Designing a minibinder against an SMI1/KNR4 family protein

The target is an SMI1/KNR4 family protein from Gammaproteobacteria. Its site combines a helix near the amino terminus with a pair of aromatic side chains and several acidic loops.

Target sequence: MSHIPLLCVKRLLEEMETSAFNPPTDEEIDKAQQELGFAFPSEYITFLKSGYDLGDIPMEALEIANTPSHVNIYEAVENARKYFNLPTSLLPICEDNGDYYCLNQSGEVVFWSHNGATNEKWSGVSAWREEMLAEFNGE

Starting binder, 92 residues: SLTAKEMIRMIMREVWLFKGGNDPEALDDIIEIFKKLAKKNPEAQKVLDLIKKYRKEGKSVMDLLKEAQKIEVPGLTEEIVKSVLRDIEEEA

The predicted pose of the binder on its target:
Amino acid sequence: MSHIPLLCVKRLLEEMETSAFNPPTDEEIDKAQQELGFAFPSEYITFLKSGYDLGDIPMEALEIANTPSHVNIYEAVENARKYFNLPTSLLPICEDNGDYYCLNQSGEVVFWSHNGATNEKWSGVSAWREEMLAEFNGE
Amino acid sequence: SLTAKEMIRMIMREVWLFKGGNDPEALDDIIEIFKKLAKKNPEAQKVLDLIKKYRKEGKSVMDLLKEAQKIEVPGLTEEIVKSVLRDIEEEA
Repeated sequence: MSHIPLLCVKRLLEEMETSAFNPPTDEEIDKAQQELGFAFPSEYITFLKSGYDLGDIPMEALEIANTPSHVNIYEAVENARKYFNLPTSLLPICEDNGDYYCLNQSGEVVFWSHNGATNEKWSGVSAWREEMLAEFNGE
Repeated sequence: SLTAKEMIRMIMREVWLFKGGNDPEALDDIIEIFKKLAKKNPEAQKVLDLIKKYRKEGKSVMDLLKEAQKIEVPGLTEEIVKSVLRDIEEEA
């Protein structure tokens, strides 16, 4: 007899059957800025509209989504603050096994470990994305 | 489509969240899933062995996630993982 909660199994199956990628609309982006209390830099808006394009990198961009998931940005912010003490001044945009790449209020990307902030910093989402792709592709 | 590493990470994280961050309870459920996966794909035994080690040593699921990503599991397809999950759903 399985000990695994039925709702957990159903959620895993739902996530594996994720529909085709749909970038957020301008209205959804505006709502996310209001709900998250964070002004999105233009490079992040471009990233969102590209459909969270990280190529084949095994990291998970957080998504503006209406359905529950582990990549839903609204849930991820709540979880990061609850479990990993993420400061409210940082907006997580990508999750890496309980660590986060975040926007700061200057529009830079920083890396937040579950052990706290680090000195890793990128001038913006584009520079961050380019470095992640280069590192993954063995450059 | 999801890679083996993405599916392993998804399973471990979602179970951990459903257990409210309770590592021993989450590891017990993750072990159950990976026992079934290893029956269908013996290469998954490598991951199961790591999970059991972490359970015995009282280590965290979050640390397990970082180490599990280093393990190659050839042939662990979405179809196999879905089949195991559907079997568990039907047993409930």

All structures and effects of sequence changes here are computed, not measured. Each round alters the baseline, the best design so far. Swapped residues belong to the binder, and the partners they touch belong to the target.

1. Glutamate 14 salt-bridges Arg11, Leu17 grazes Tyr83, Ile33 touches Ile4, and Leu85 lies against Leu12 and Leu13. Would you keep or drop a variant swapping glutamate 14 to glutamine, leucine 17 to alanine, isoleucine 33 to threonine and leucine 85 to arginine? Result: Drop it; predicted binding suffers. No reliable pose emerges, though placing a charge against two leucines may contribute.

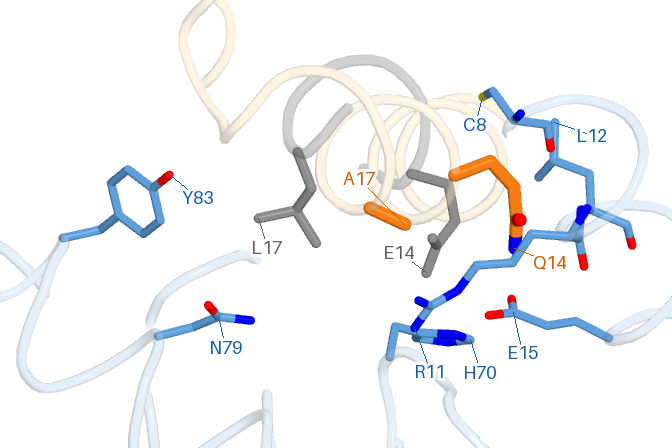
Glutamate 14 to glutamine and leucine 17 to alanine, overlaid near target Arg11 and Tyr83, with old side chains gray, new ones orange and target residues blue. Only one of the repeated predictions is pictured each time, with dashes for its possible hydrogen bonds; the text counts only contacts that most of the models share.

2. Glu6 has no steady partner, Arg13 touches His70 and pairs with Glu95, Asp29 meets Ile4, and Glu78 meets Met16. What would you anticipate from glutamate 6 to lysine, arginine 13 to methionine, aspartate 29 to threonine and glutamate 78 to leucine? Result: A large predicted improvement, and this becomes the baseline. Lys6 grazes Glu60, Met13 retains only His70, and Thr29 and Leu78 keep their partners. Removing charges beside hydrophobic Ile4 and Met16 plausibly helps, but no single swap can be credited.

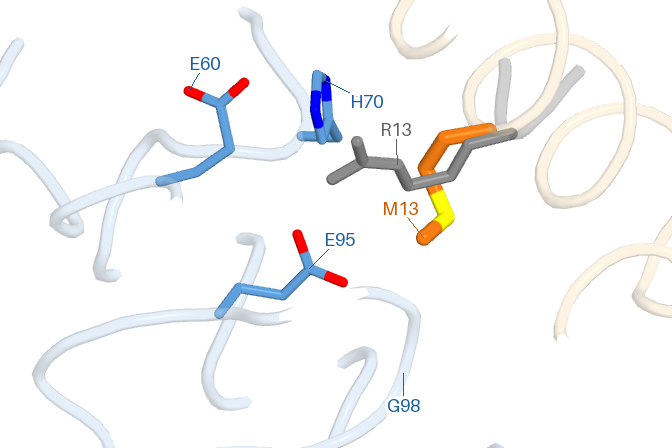
Arginine 13 to methionine, near target His70 and Glu95.

3. Lys6 only brushes Glu60, as Asp28 does Ser2. How do lysine 6 to asparagine and aspartate 28 to serine look for binding? Result: Poor; predicted binding deteriorates sharply. Neither replacement holds a contact, and binder Arg9 loses its hydrogen bond to the Pro58 backbone. Losing positive charge near an acidic loop may matter.

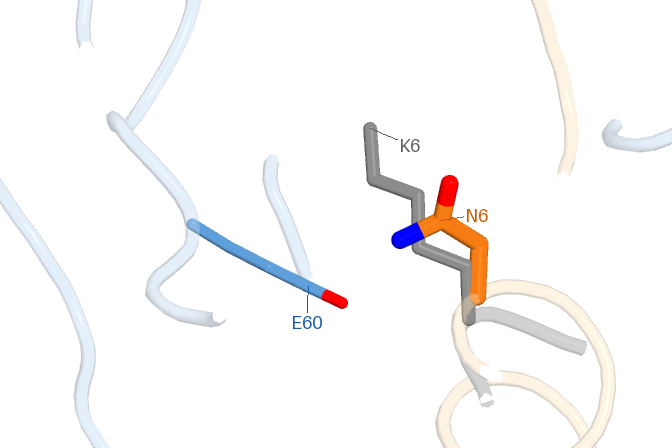
Lysine 6 to asparagine, near target Glu60.

4. Glu89 touches Leu6 and salt-bridges Lys10. True or false: swapping glutamate 89 to leucine weakens binding? Result: False; predicted binding is roughly equal, and the baseline stays. Leu89 rests against Leu6, Val9 and Lys10, so nonpolar contact may offset the lost bridge.

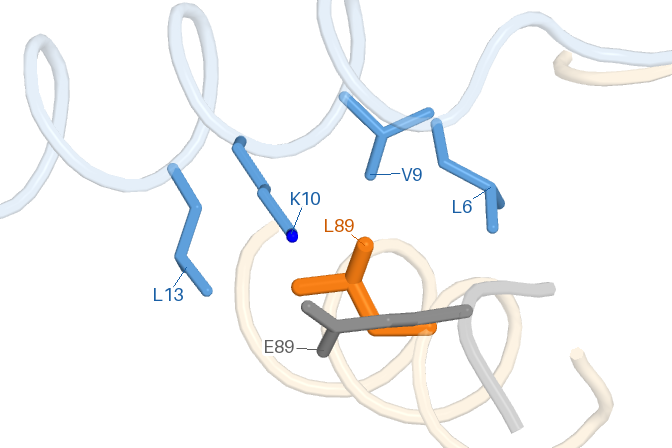
Glutamate 89 to leucine, near target Leu6, Val9 and Lys10.

5. Met7 touches Met16, Asp63 grazes His114, Lys66 pairs with Asp99, and Ala92 meets Leu6. Would you keep methionine 7 to arginine, aspartate 63 to arginine, lysine 66 to leucine and alanine 92 to valine? Result: Drop them; predicted binding suffers greatly. The complex is too uncertain to read, though arginine probably suits target Met16 poorly.

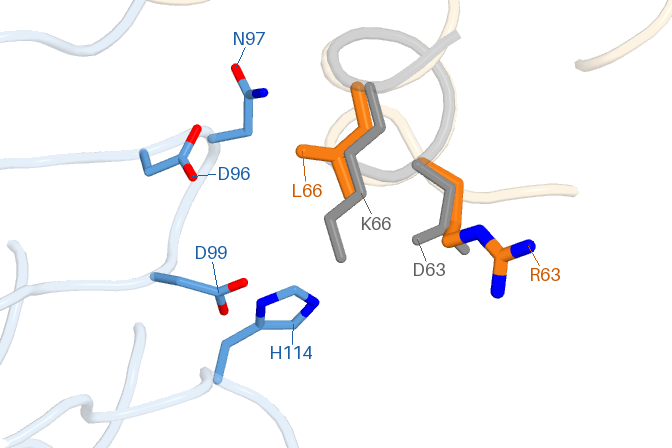
Lysine 66 to leucine and aspartate 63 to arginine, overlaid near target Asp99 and His114.

6. Arg9 bonds to the Pro58 backbone and salt-bridges Glu60, while Val81 touches Met16. What would you expect from arginine 9 to isoleucine with valine 81 to alanine? Result: A steep predicted decline. Ile9 merely skims Glu60, while Ala81 still reaches Met16. Isoleucine's side chain cannot form either polar link, a likely cost, though the smaller alanine may share the blame.

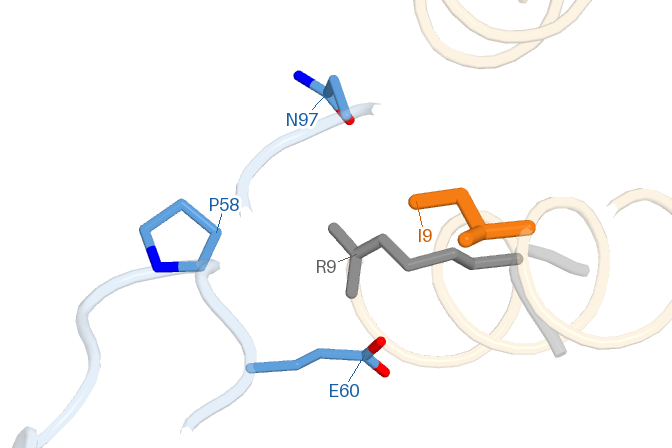
Arginine 9 to isoleucine, near target Pro58 and Glu60.

7. Ile11 touches Leu12 and Met16, Leu17 meets Asn79 and Tyr83, Leu65 meets Asn97, and Lys66 pairs with Asp99. How do isoleucine 11 to leucine, leucine 17 to phenylalanine, leucine 65 to tryptophan and lysine 66 to glutamine look? Result: Poor; modelled binding deteriorates badly. The larger rings might crowd the interface, but there is no dependable pose to check.

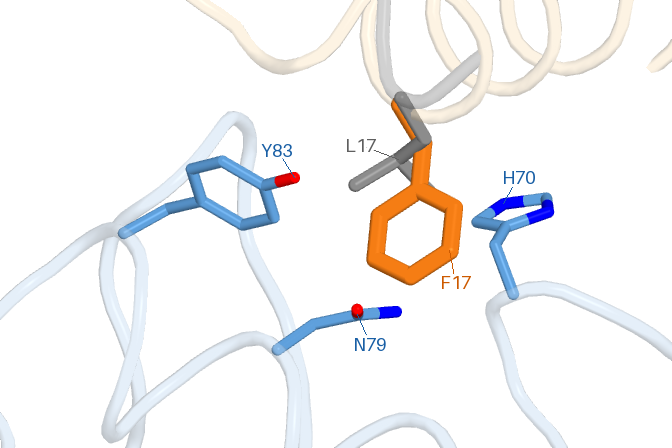
Leucine 17 to phenylalanine, overlaid near target His70, Asn79 and Tyr83.

8. Arg9, Glu14 and Glu89 pair with Glu60, Arg11 and Lys10 respectively, while Met10 covers Leu12, Glu15 and Met16. True or false: arginine 9 to lysine, methionine 10 to alanine, glutamate 14 to arginine and glutamate 89 to leucine together loosen binding? Result: True, predicted binding is weaker. Lys9 bridges to Glu60 and Glu95, and Arg14 to Glu15 and Glu75, but Ala10 scarcely reaches the target. The new bridges apparently cannot repay the lost packing and Arg11 pairing.

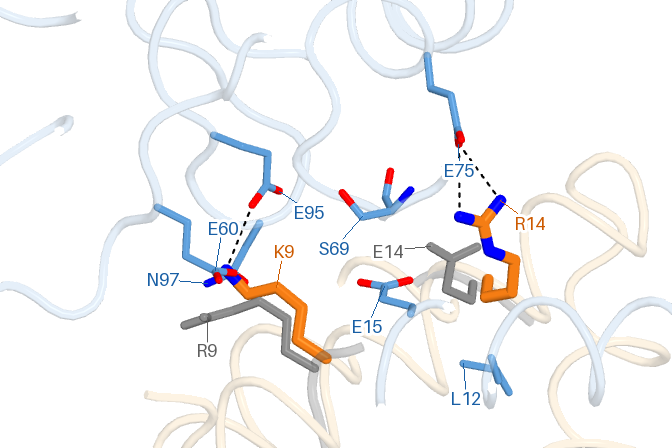
Glutamate 14 to arginine and arginine 9 to lysine, near target Glu15, Glu60, Glu75 and Glu95.

9. Arg86 lies against Leu13 and salt-bridges Glu17. Would you keep or drop arginine 86 to methionine? Result: Either way; predicted binding hardly shifts, so the baseline stands. Met86 preserves the Leu13 contact, suggesting that this bridge is dispensable.

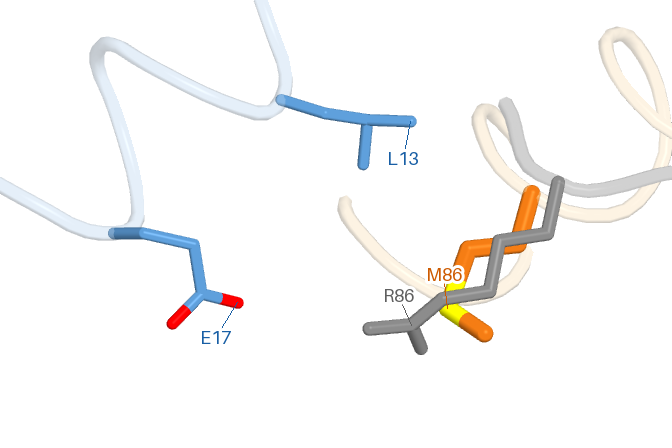
Arginine 86 to methionine, near target Leu13 and Glu17.

10. Lys6 grazes Glu60, Glu32 and Ile33 touch Ile4, and Lys82 meets Leu13 and Glu17. What would you anticipate from lysine 6 to glutamate, glutamate 32 to arginine, isoleucine 33 to glutamate and lysine 82 to glycine? Result: A large predicted decline, without a trustworthy pose. Repulsion from target Glu60, a buried charge and a helix loosened by glycine are all possible causes.

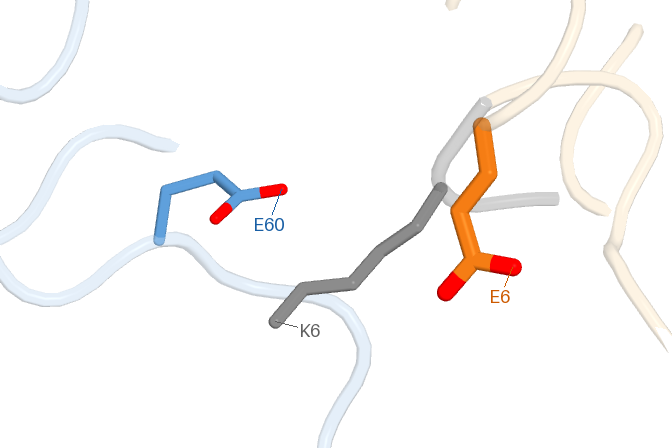
Lysine 6 to glutamate, overlaid near target Glu60.

11. Gln69 brushes Pro58 and Asn97, while Arg86 engages Leu13 and Glu17. How do glutamine 69 to methionine and arginine 86 to tyrosine look? Result: Poor; computed binding falls steeply. Met69 skims Asn97 and Tyr86 keeps Leu13, but binder Leu2 and Ile11 lose contact with Met16 and Leu12 respectively. Since the Glu17 bridge appears expendable, tyrosine's bulk or lost polarity at 69 is the likelier cause.

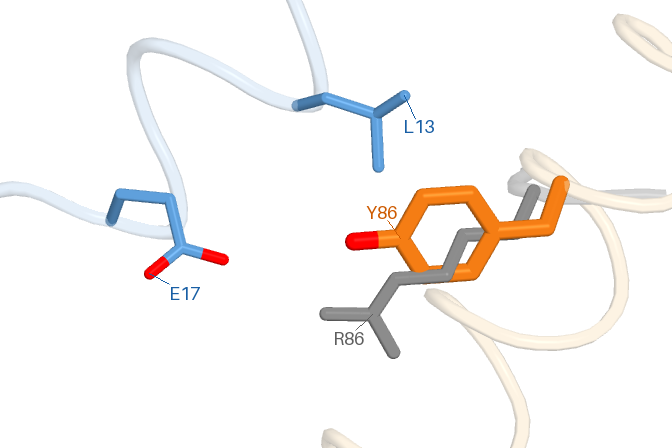
Arginine 86 to tyrosine, near target Leu13 and Glu17.

12. Gly21, in a loop, just reaches Tyr83. True or false: the glycine 21 to serine variant binds less tightly than the baseline? Result: True, it is predicted to bind far less tightly. Ser21 has no steady partner, and binder Leu65 loses Asn97. These contacts explain little; the loop may need glycine's backbone freedom.

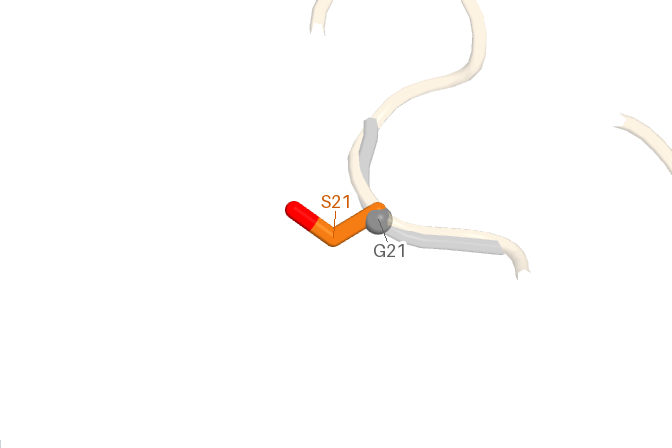
Glycine 21 to serine, with the old binder overlaid on the new pose.

13. Val15, in the first helix, rests on Cys8. Would you keep or drop valine 15 to proline? Result: Drop it; predicted binding suffers severely. Pro15 still touches Cys8, but binder Arg9, Ile11 and Met13 each lose an interaction. Proline lacks a backbone hydrogen-bond donor and probably distorts this helix.

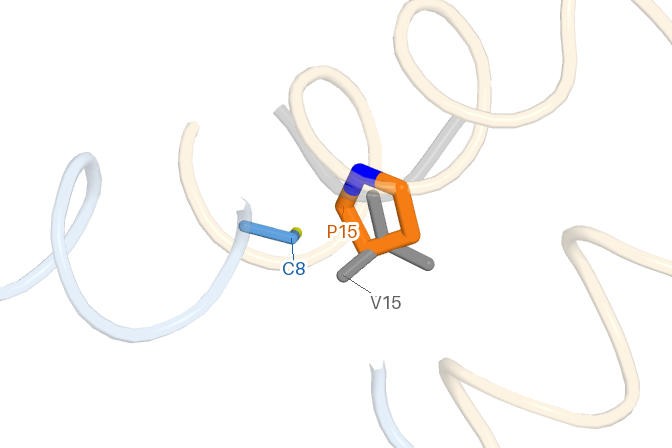
Valine 15 to proline, near target Cys8.

14. Arg9 links to the Pro58 backbone and Glu60, while Leu65 touches Asn97. What would you expect from arginine 9 to lysine with leucine 65 to methionine? Result: A predicted improvement, and both enter the baseline. Lys9 keeps the backbone bond without the Glu60 bridge, Met65 keeps Asn97, and binder Ile88 gains Val9. The unbranched side chains may fit more easily, though their contributions cannot be separated.

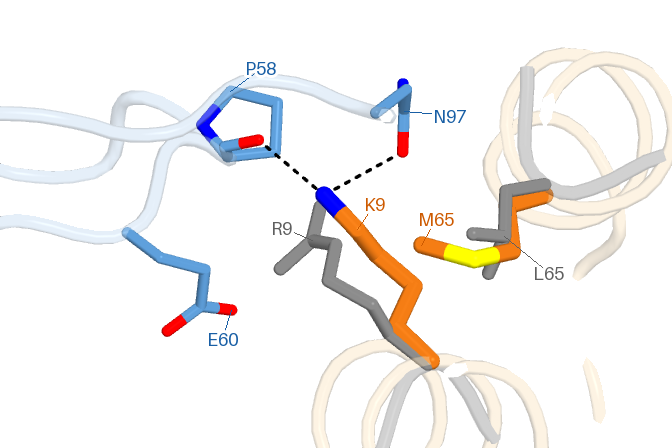
Arginine 9 to lysine and leucine 65 to methionine, near target Pro58, Glu60 and Asn97.

15. Glu14 salt-bridges Arg11 and hydrogen-bonds to His70, but sits near like-charged Glu15. How does glutamate 14 to glutamine look alone? Result: Poor; predicted binding deteriorates greatly. Gln14 bonds to Glu15 but forfeits the bridge and the His70 bonds, which seem to outweigh any relief from repulsion.

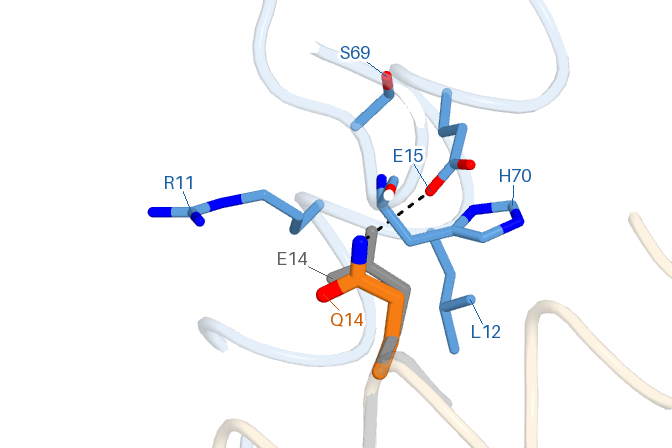
Glutamate 14 to glutamine, near target Arg11, Glu15 and His70.

16. Gln69, in the fourth helix, now hydrogen-bonds to Asn97. True or false: glutamine 69 to glutamate weakens binding? Result: False; predicted binding tightens, giving a new baseline. Glu69 keeps that bond despite nearby target Asp96. Binder Lys9 gains a bridge to Asp96, Lys6 meets Pro58 and Met62 meets His114, while Lys66 loses Asn97 and Asp99. The benefit may come from this rearrangement.

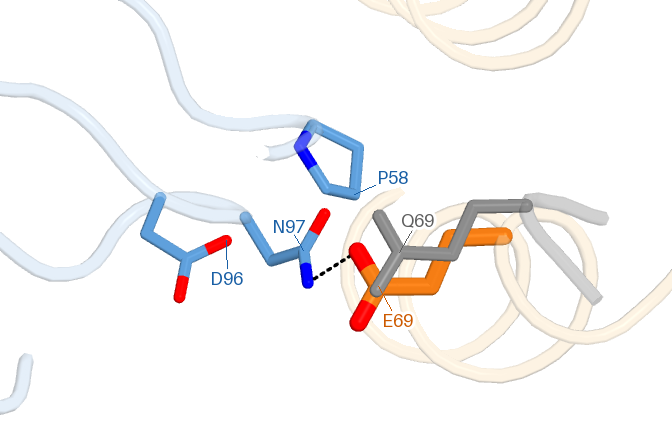
Glutamine 69 to glutamate, near target Asp96 and Asn97.

17. Lys6 bonds to the Gly55 backbone and touches Pro58, while Met13 lies on His70. Would you keep lysine 6 to isoleucine with methionine 13 to lysine? Result: Drop them; predicted binding suffers heavily. The pose shifts, Ile6 meets Phe21, and Lys13 finds no steady partner. Binder Lys9 also loses Pro58 and Asp96, suggesting that the new hydrophobic contact cannot replace these anchors.

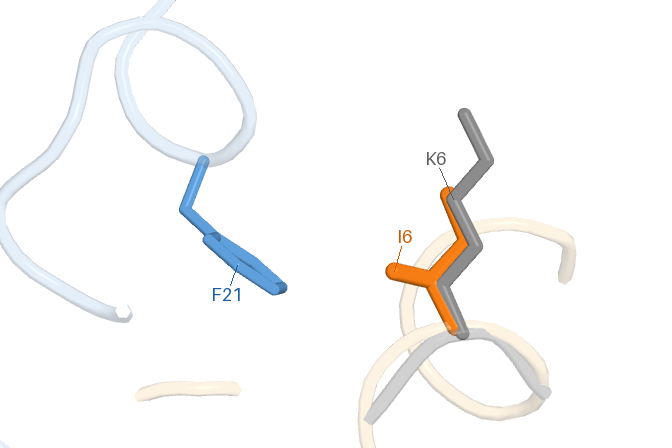
Lysine 6 to isoleucine, overlaid on the new pose near target Phe21.

18. Ala4 has no steady partner, Glu14 engages Arg11 and His70, Phe18 covers Pro5, Leu7 and Cys8, and Ile33 touches Ile4. What would you anticipate from alanine 4 to proline, glutamate 14 to aspartate, phenylalanine 18 to histidine and isoleucine 33 to methionine? Result: A large predicted decline. Asp14 keeps Arg11 but loses His70, His18 loses Leu7, and Met33 retains Ile4. Shorter reach may hurt, and Pro4, still without a partner, may disturb its helix.

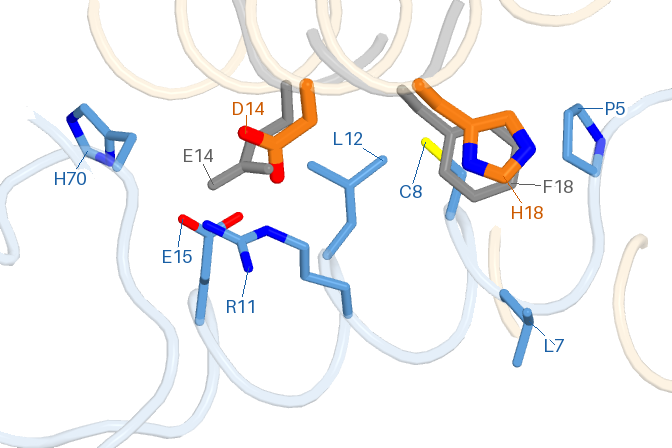
Glutamate 14 to aspartate and phenylalanine 18 to histidine, near target Leu7, Arg11 and His70.

The best design comes from round 16 and is predicted to bind far better than the start. It carries Lys6, Lys9, Met13, Thr29, Met65, Glu69 and Leu78.

Final sequence: SLTAKKMIKMIMMEVWLFKGGNDPEALDTIIEIFKKLAKKNPEAQKVLDLIKKYRKEGKSVMDLMKEAEKIEVPGLTLEIVKSVLRDIEEEA

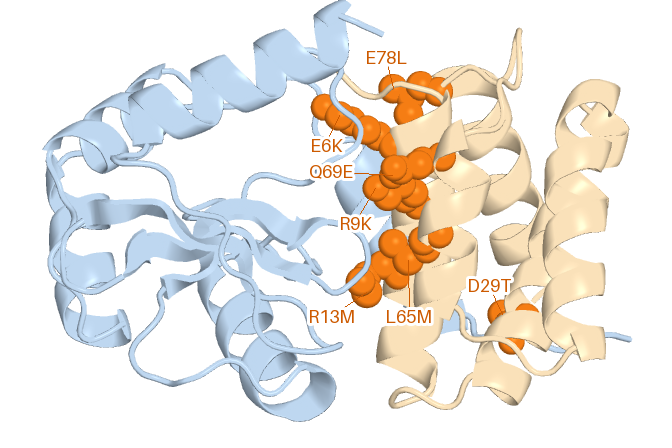
The final complex, with the target pale blue, the binder pale orange and changed side chains as orange spheres.

The predictions favor hydrophobic cover for target Leu12, Leu13 and Met16, supplied by binder positions 7, 10, 11, 78, 81 and 85, with Phe18 and Ile33 meeting the target's amino-terminal stretch. The clearest polar preference is glutamate at binder 14, reaching both Arg11 and His70. Facing the acidic loops, they favor lysines at 6 and 9 and glutamate at 69, alongside methionine at 65, although only the glutamate is tested alone. Binder positions 86 and 89 tolerate methionine and leucine respectively. The predictions argue against proline within the first helix, replacing Gly21 with serine, and neutralizing Glu14. Less certainly, they disfavor shrinking or charging the hydrophobic face and removing positive charge at 6 or 9.